Scientist: The target is 7,8-dihydroneopterin aldolase from Hyphomicrobiales: MSDRIFLRGVQVHGRHGVFEEERRLGQRFIFDVDYWLDASVPARTDDVASSVSYADIHAAIVEIGAGEPVALLETLAENLAQTILGRFPAIEQVRIEVHKPSAPIVGIFSDVGVEIIRRRP

The starting design is an 85-residue minibinder: MSVEEKVIEVLLEAMEEAKPIKSKNLDQLIEIMKEVGLFKDYEDFKSKSKEEIKKILEKFVKEHPNGQGVLYLLAVALRKIKEAQ

Here is the predicted structure of the unmutated complex.
Amino acid sequence: MSDRIFLRGVQVHGRHGVFEEERRLGQRFIFDVDYWLDASVPARTDDVASSVSYADIHAAIVEIGAGEPVALLETLAENLAQTILGRFPAIEQVRIEVHKPSAPIVGIFSDVGVEIIRRRP
Amino acid sequence: MSVEEKVIEVLLEAMEEAKPIKSKNLDQLIEIMKEVGLFKDYEDFKSKSKEEIKKILEKFVKEHPNGQGVLYLLAVALRKIKEAQ
Repeated sequence: MSDRIFLRGVQVHGRHGVFEEERRLGQRFIFDVDYWLDASVPARTDDVASSVSYADIHAAIVEIGAGEPVALLETLAENLAQTILGRFPAIEQVRIEVHKPSAPIVGIFSDVGVEIIRRRP
Repeated sequence: MSVEEKVIEVLLEAMEEAKPIKSKNLDQLIEIMKEVGLFKDYEDFKSKSKEEIKKILEKFVKEHPNGQGVLYLLAVALRKIKEAQ
């Protein structure tokens, strides 16, 4: 049994992409993250130390999202998922949705992105 | 200066350099511009001053969530035009 905590619409400036123009100037990326853990202990104790704070998850999003550039959204999402799972043993599963609304594709559109779901082995 | 403003300035400089040079690569650039509605055709683009082009690009980025990405495509195309020389 697992409870879900989530962040929606976390905007980060990043330099991810395949073009040198993207790497040099960057663009906005938007992250949605869900993470699953047992919230029963922190719910009883009212103690953030017995949970995984969404502030810590937000910090991980910013670190990865504004960090070392990668070419693919799949890679960006995977790196974030593995960072979260590696740092927070209490998390059983994470869902990462990465949005790249300024993707350099000919056309007019609102958004493009990737969603991944990762669990502890 | 915002990233959008920086991208626009880079494009304006490159587009002014490209306007007097007719080539197959320039034709491809104009085709992208037509596809996304920036200019009607080559004559429309050629008739615009730097200031007019700047306003068109600023409006495009403001109106479209993916506008900055289209400007990156134009910048890539312009870089390839220069590299072919």

How does it sit?

Colleague: Every structure and outcome here is predicted, and none of these binders has been made or tested. The binder's helix 5 lies across target residues F19 to G26 and the target loop around P104, with its R79 forming salt bridges to target E20 and E21. Just before that helix, binder N66 hydrogen-bonds to the backbone of target G107 and F109.

Scientist: I32, in helix 2, grazes target V106. What does I32E do?

Colleague: It comes out behind in the prediction, with no reliable placement on the target. A charge may be unwelcome beside that valine in this setting.

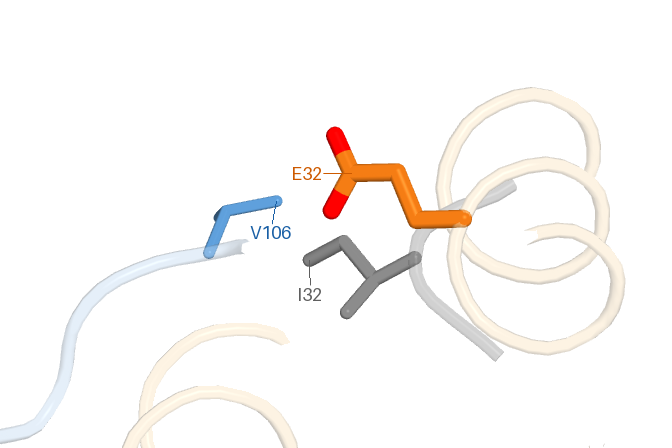
I32E beside target V106, with the old side chain gray, the new one orange and target residues blue. Here and below, any dashes link polar atoms that lie close in one sampled model; the text follows the consensus of the predictions, so the two can differ.

Scientist: What about F60I with G69A? F60 rests against target I108, and G69, in helix 5, skims target S102, A103 and P104.

Colleague: The pair is expected to reduce affinity greatly, and no dependable pose emerges. Alanine may crowd the target loop, but either edit could be responsible.

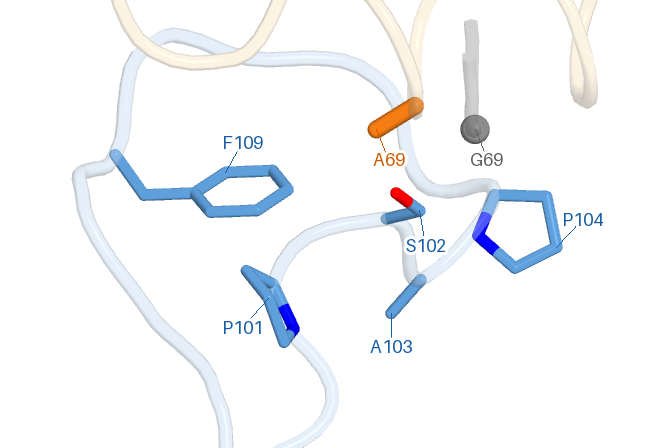
G69A near target P101 to P104 and F109.

Scientist: And G69V alone, facing that same loop?

Colleague: It falls far behind in the prediction, without a settled pose. Glycine probably allows a close approach that leaves no room for a branched side chain.

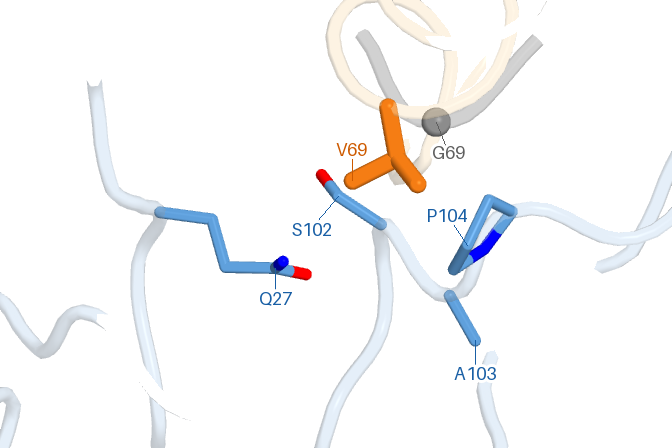
G69V laid onto the earlier design's pose, near target Q27 and S102 to P104.

Scientist: V3, E35 and F60 contact target H13, V106 and I108, respectively. How do V3T, E35K and F60H fare together?

Colleague: Predicted affinity is about unchanged, so the start remains the incumbent. T3 and K35 keep those partners, H60 loosens against I108, and binder Q68 gains target S102. These positions seem fairly tolerant.

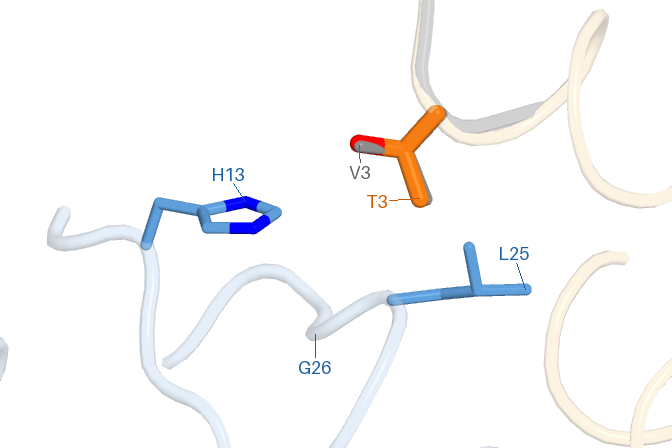
V3T beside target H13, L25 and G26.

Scientist: In helix 5, Y72 contacts target E21, E22 and L25 and hydrogen-bonds to the G26 backbone. L73 covers target P104 to V106, and V76 meets target F19. What follows from Y72I, L73G and V76I?

Colleague: This design comes out far ahead in the prediction and becomes the incumbent. I72 sits on target P104, I76 spans target F19, E21 and P104, and G73 only brushes the loop. Binder V70 and L74 gain target V106, while binder E35 and P65 lose their contacts. Less bulk at 72 and 73 may let the helix settle against this nonpolar surface, though no single edit can take the credit.

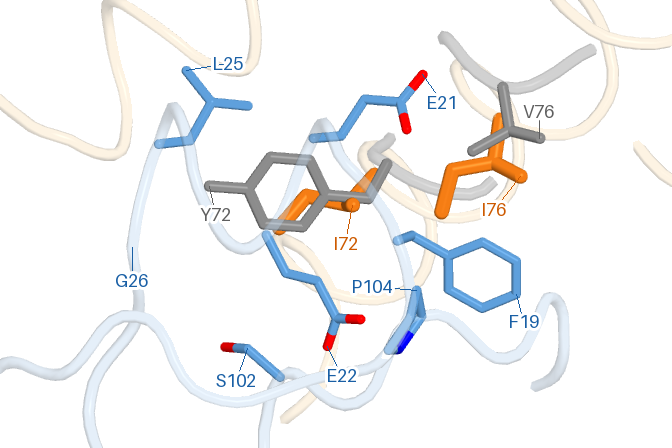
Y72I and V76I among target F19, E21, L25 and P104.

Scientist: N66 still bonds to the backbone of target G107 and F109. What happens with N66I?

Colleague: A large drop in affinity is expected, and the binder has no convincing placement. Isoleucine's side chain cannot form those hydrogen bonds, which probably anchor the binder's loop.

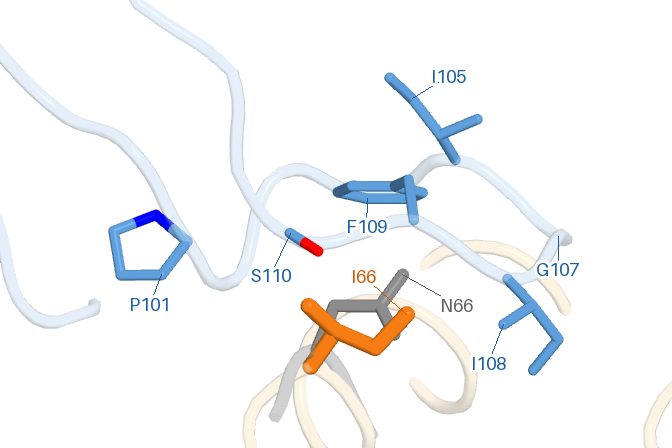
N66I near target G107, I108 and F109.

Scientist: V3 leans on target H13. Does V3Q change anything?

Colleague: It comes out about level in the prediction and is not kept. Q3 hydrogen-bonds to the backbone of target L25 and G26 instead, apparently an even trade.

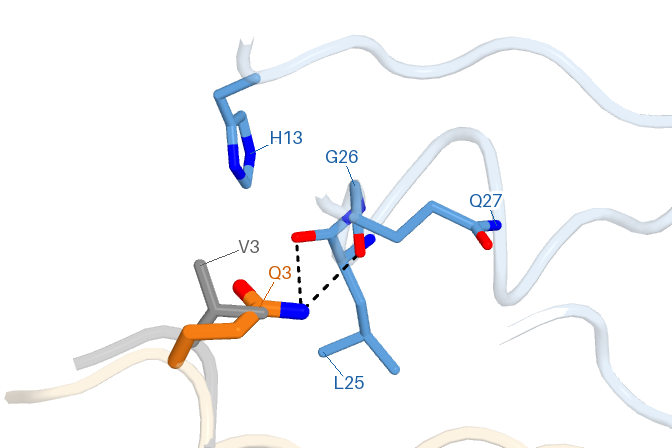
V3Q with target H13, L25, G26 and Q27.

Scientist: A75 lightly touches target E21, and I76 lies against target F19, E21 and P104. How about A75H with I76H?

Colleague: Together they are expected to reduce affinity. Both histidines hydrogen-bond to E21, but position 76 loses P104 and binder V36 loses target I108. The new bonds may not repay the lost nonpolar contact and the cost of stripping water from polar groups.

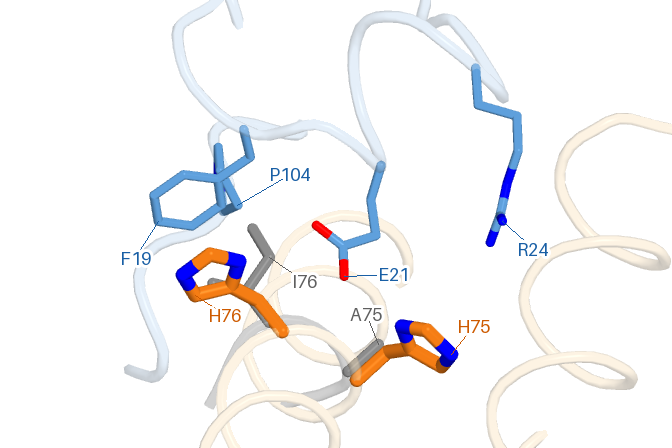
I76H and A75H near target F19, E21, R24 and P104.

Scientist: Neither binder P20, in a loop, nor L71, in helix 5, touches the target consistently. What do P20S and L71V do?

Colleague: They come out ahead in the prediction, and both carry forward. They still make no lasting contact, but binder K6, P65 and K80 gain target L25, S110 and F19, respectively. A subtle adjustment of the binder's fold is plausible, though the contacts don't reveal the cause.

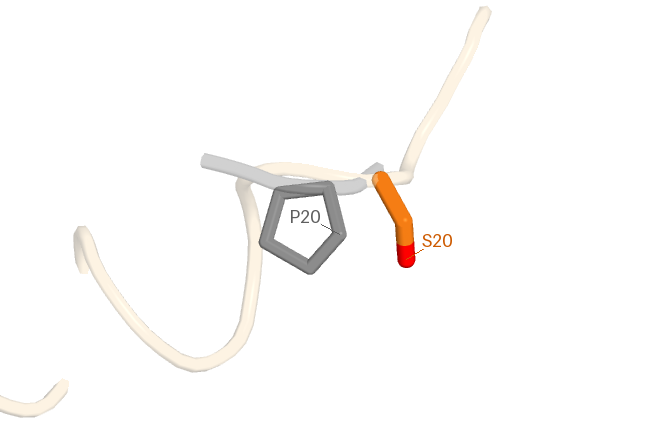
P20S, with no target residue close enough to draw.

Scientist: Consider L12A, E31D and V70L. Of these positions, only V70 reaches the target, skimming I105 to I108.

Colleague: The prediction puts this design far behind the incumbent. L70 presses on target V106, but binder K6, F60 and K80 lose their contacts. Leucine might prop the surfaces apart, or L12A might weaken the fold; the edits aren't separated.

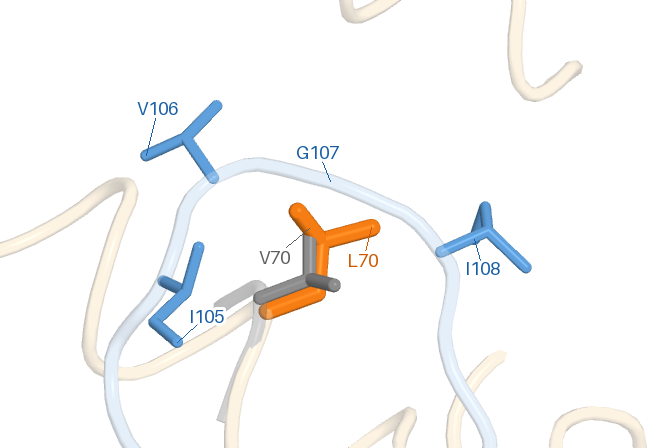
V70L against target I105 to I108.

Scientist: R79 forms salt bridges with target E20 and E21. What about R79Y?

Colleague: That edit is expected to reduce affinity. Tyrosine only grazes E21, and binder K80 loses target F19, although binder I72 gains target E21 and L25. The acidic patch probably prefers a positive partner.

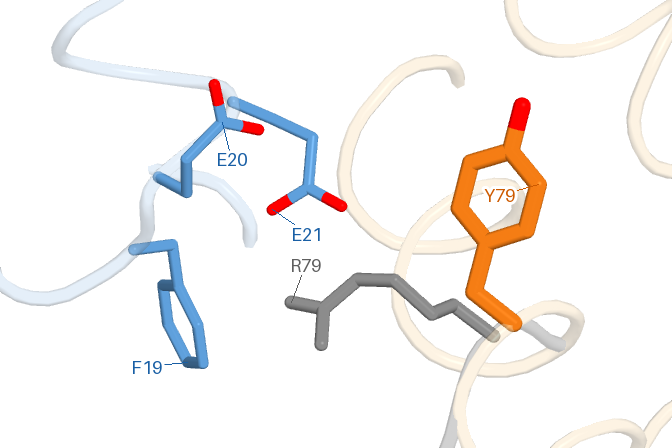
R79Y beside target F19, E20 and E21.

Scientist: G69 brushes target S102 to I105, and L74 rests on target V106. How does G69N with L74K fare?

Colleague: It lands far behind in the prediction, with no trustworthy pose. Asparagine may crowd the loop, while lysine puts a charge at a nonpolar contact. Either could suffice.

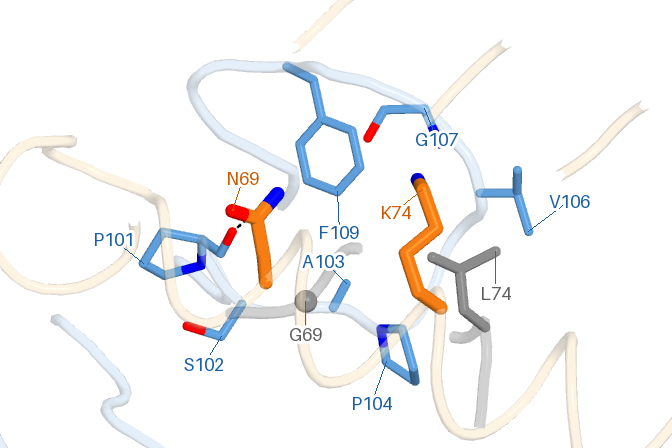
G69N and L74K near target S102, A103, P104 and V106.

Scientist: And N66V, where asparagine bonds to target G107 and F109 and touches I108?

Colleague: Expected affinity falls sharply, and the placement is uncertain. Valine is smaller than isoleucine but fares similarly, which points to the missing amide.

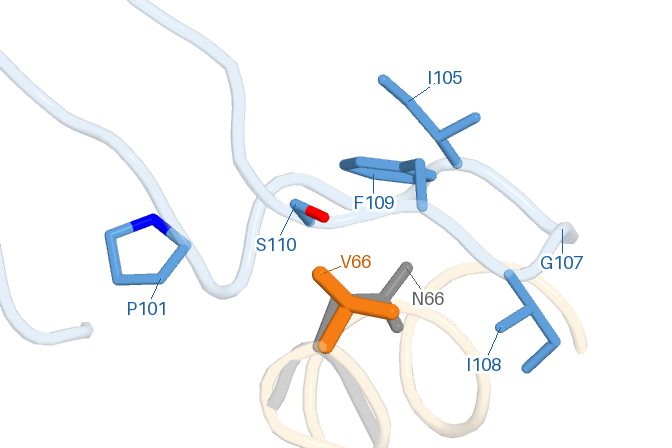
N66V near target G107 to S110.

Scientist: Its neighbor P65 contacts target S110. What does P65Q do?

Colleague: It comes out behind in the prediction. Q65 still meets S110, so the contacts don't explain this. Proline's rigidity may help position binder N66.

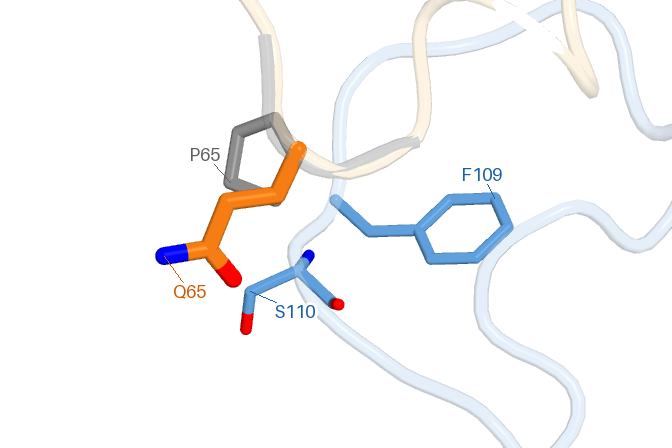
P65Q beside target F109 and S110.

Scientist: In the incumbent, I32 sits against target V106. What does I32E do here?

Colleague: Here it is expected to enhance affinity, and it is kept. E32 only brushes V106, while binder V36 gains target V106 and G107. The same edit trails in the starting design, so its effect depends on the surrounding sequence. Perhaps the remodelled interface lets V36 take over the nonpolar contact.

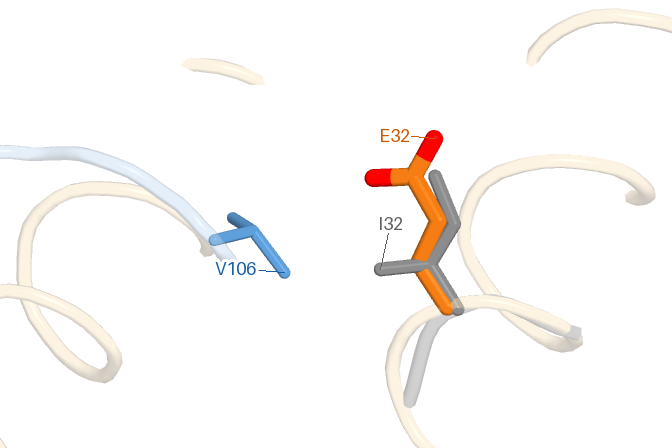
I32E next to target V106.

Scientist: What about G69N, R79Y and K80Y? G69 skims target S102 to I105, R79 pairs with target E21, and K80 lies against target F19.

Colleague: That design is far behind in the prediction and lacks a reliable pose. Crowding at 69 and loss of the salt bridge are both plausible causes, and the share of K80Y is unknown.

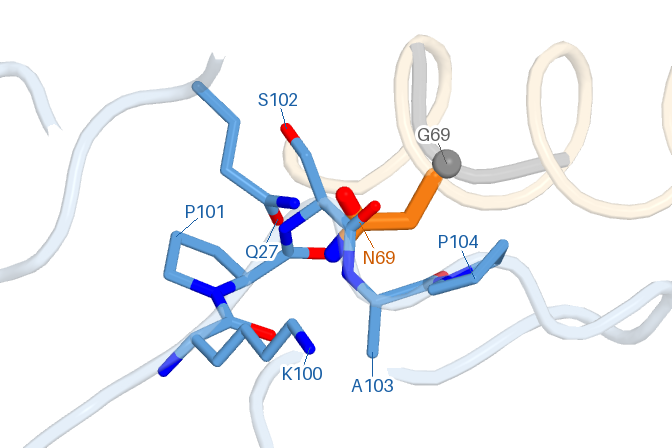
G69N laid onto the earlier design's pose, near target Q27 and K100 to P104.

Scientist: E32 grazes target V106, V36 covers target V106 to I108, and G69 still borders the loop. How do E32V, V36I and G69W fare?

Colleague: They are expected to reduce affinity greatly, with no clear docking position. Tryptophan is the likeliest cause, since every replacement of G69 accompanies a large predicted loss, but it isn't isolated here.

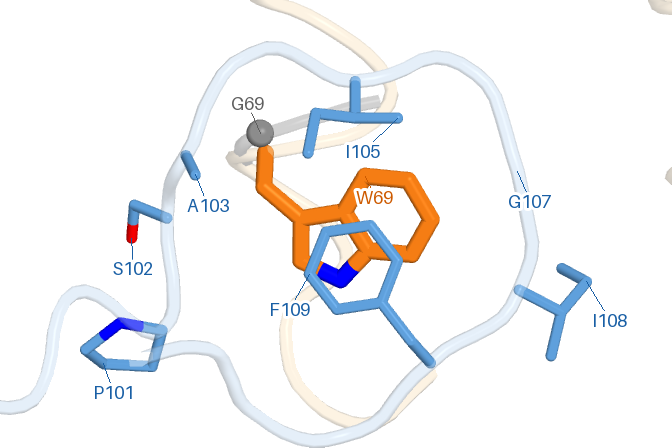
G69W among target S102, A103, I105 and F109.

Scientist: And N66E, I72V and I76N? N66 holds the target backbone at G107 and F109, both isoleucines contact target E21 and P104, and I76 also meets target F19.

Colleague: The combination comes out far behind in the prediction, its pose unresolved. Glutamate's charged side chain cannot donate a hydrogen bond as asparagine does, and the other edits remove nonpolar surface, so all may contribute.

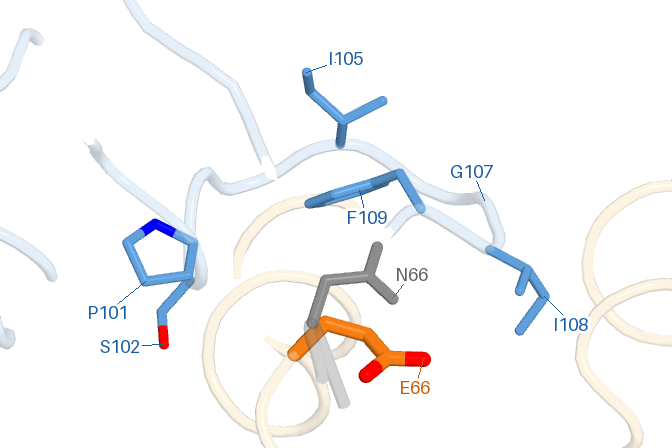
N66E near target I105, G107, I108 and F109.

Scientist: Which design is best overall?

Colleague: The one carrying P20S, I32E, L71V, Y72I, L73G and V76I, which comes out far ahead of the start with a confidently predicted interface: MSVEEKVIEVLLEAMEEAKSIKSKNLDQLIEEMKEVGLFKDYEDFKSKSKEEIKKILEKFVKEHPNGQGVVIGLAIALRKIKEAQ

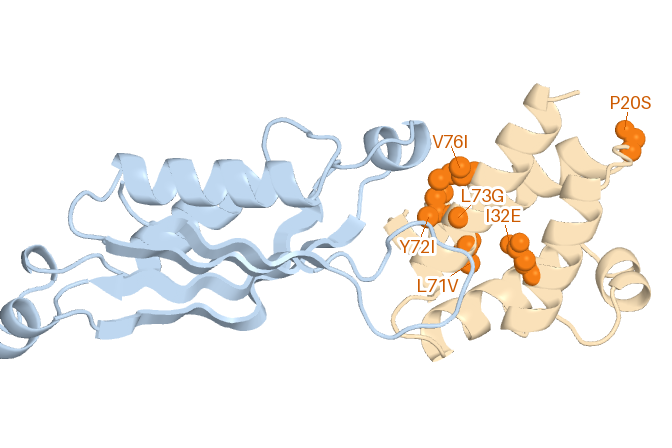
The final complex, with the target pale blue, the binder pale orange and side chains that differ from the start as orange spheres.

Scientist: So what does this target want from a binder?

Colleague: The predictions favor a close fit to the target loop from S102 to S110. That means asparagine at binder position 66 for backbone hydrogen bonds, proline at 65 and glycine at 69. They favor isoleucines at 72 and 76, together with glycine at 73, over target P104, F19 and E21. Nonpolar binder V36, V70 and L74 surround target V106, and binder R79 supplies a positive charge beside target E20 and E21.

They disfavor added bulk at 69, nonpolar replacements at 66, paired histidines at 75 and 76, and tyrosine at 79. Extra hydrogen bonds alone don't ensure higher predicted affinity, and an edit at a position like 32 is worth revisiting once the interface has changed.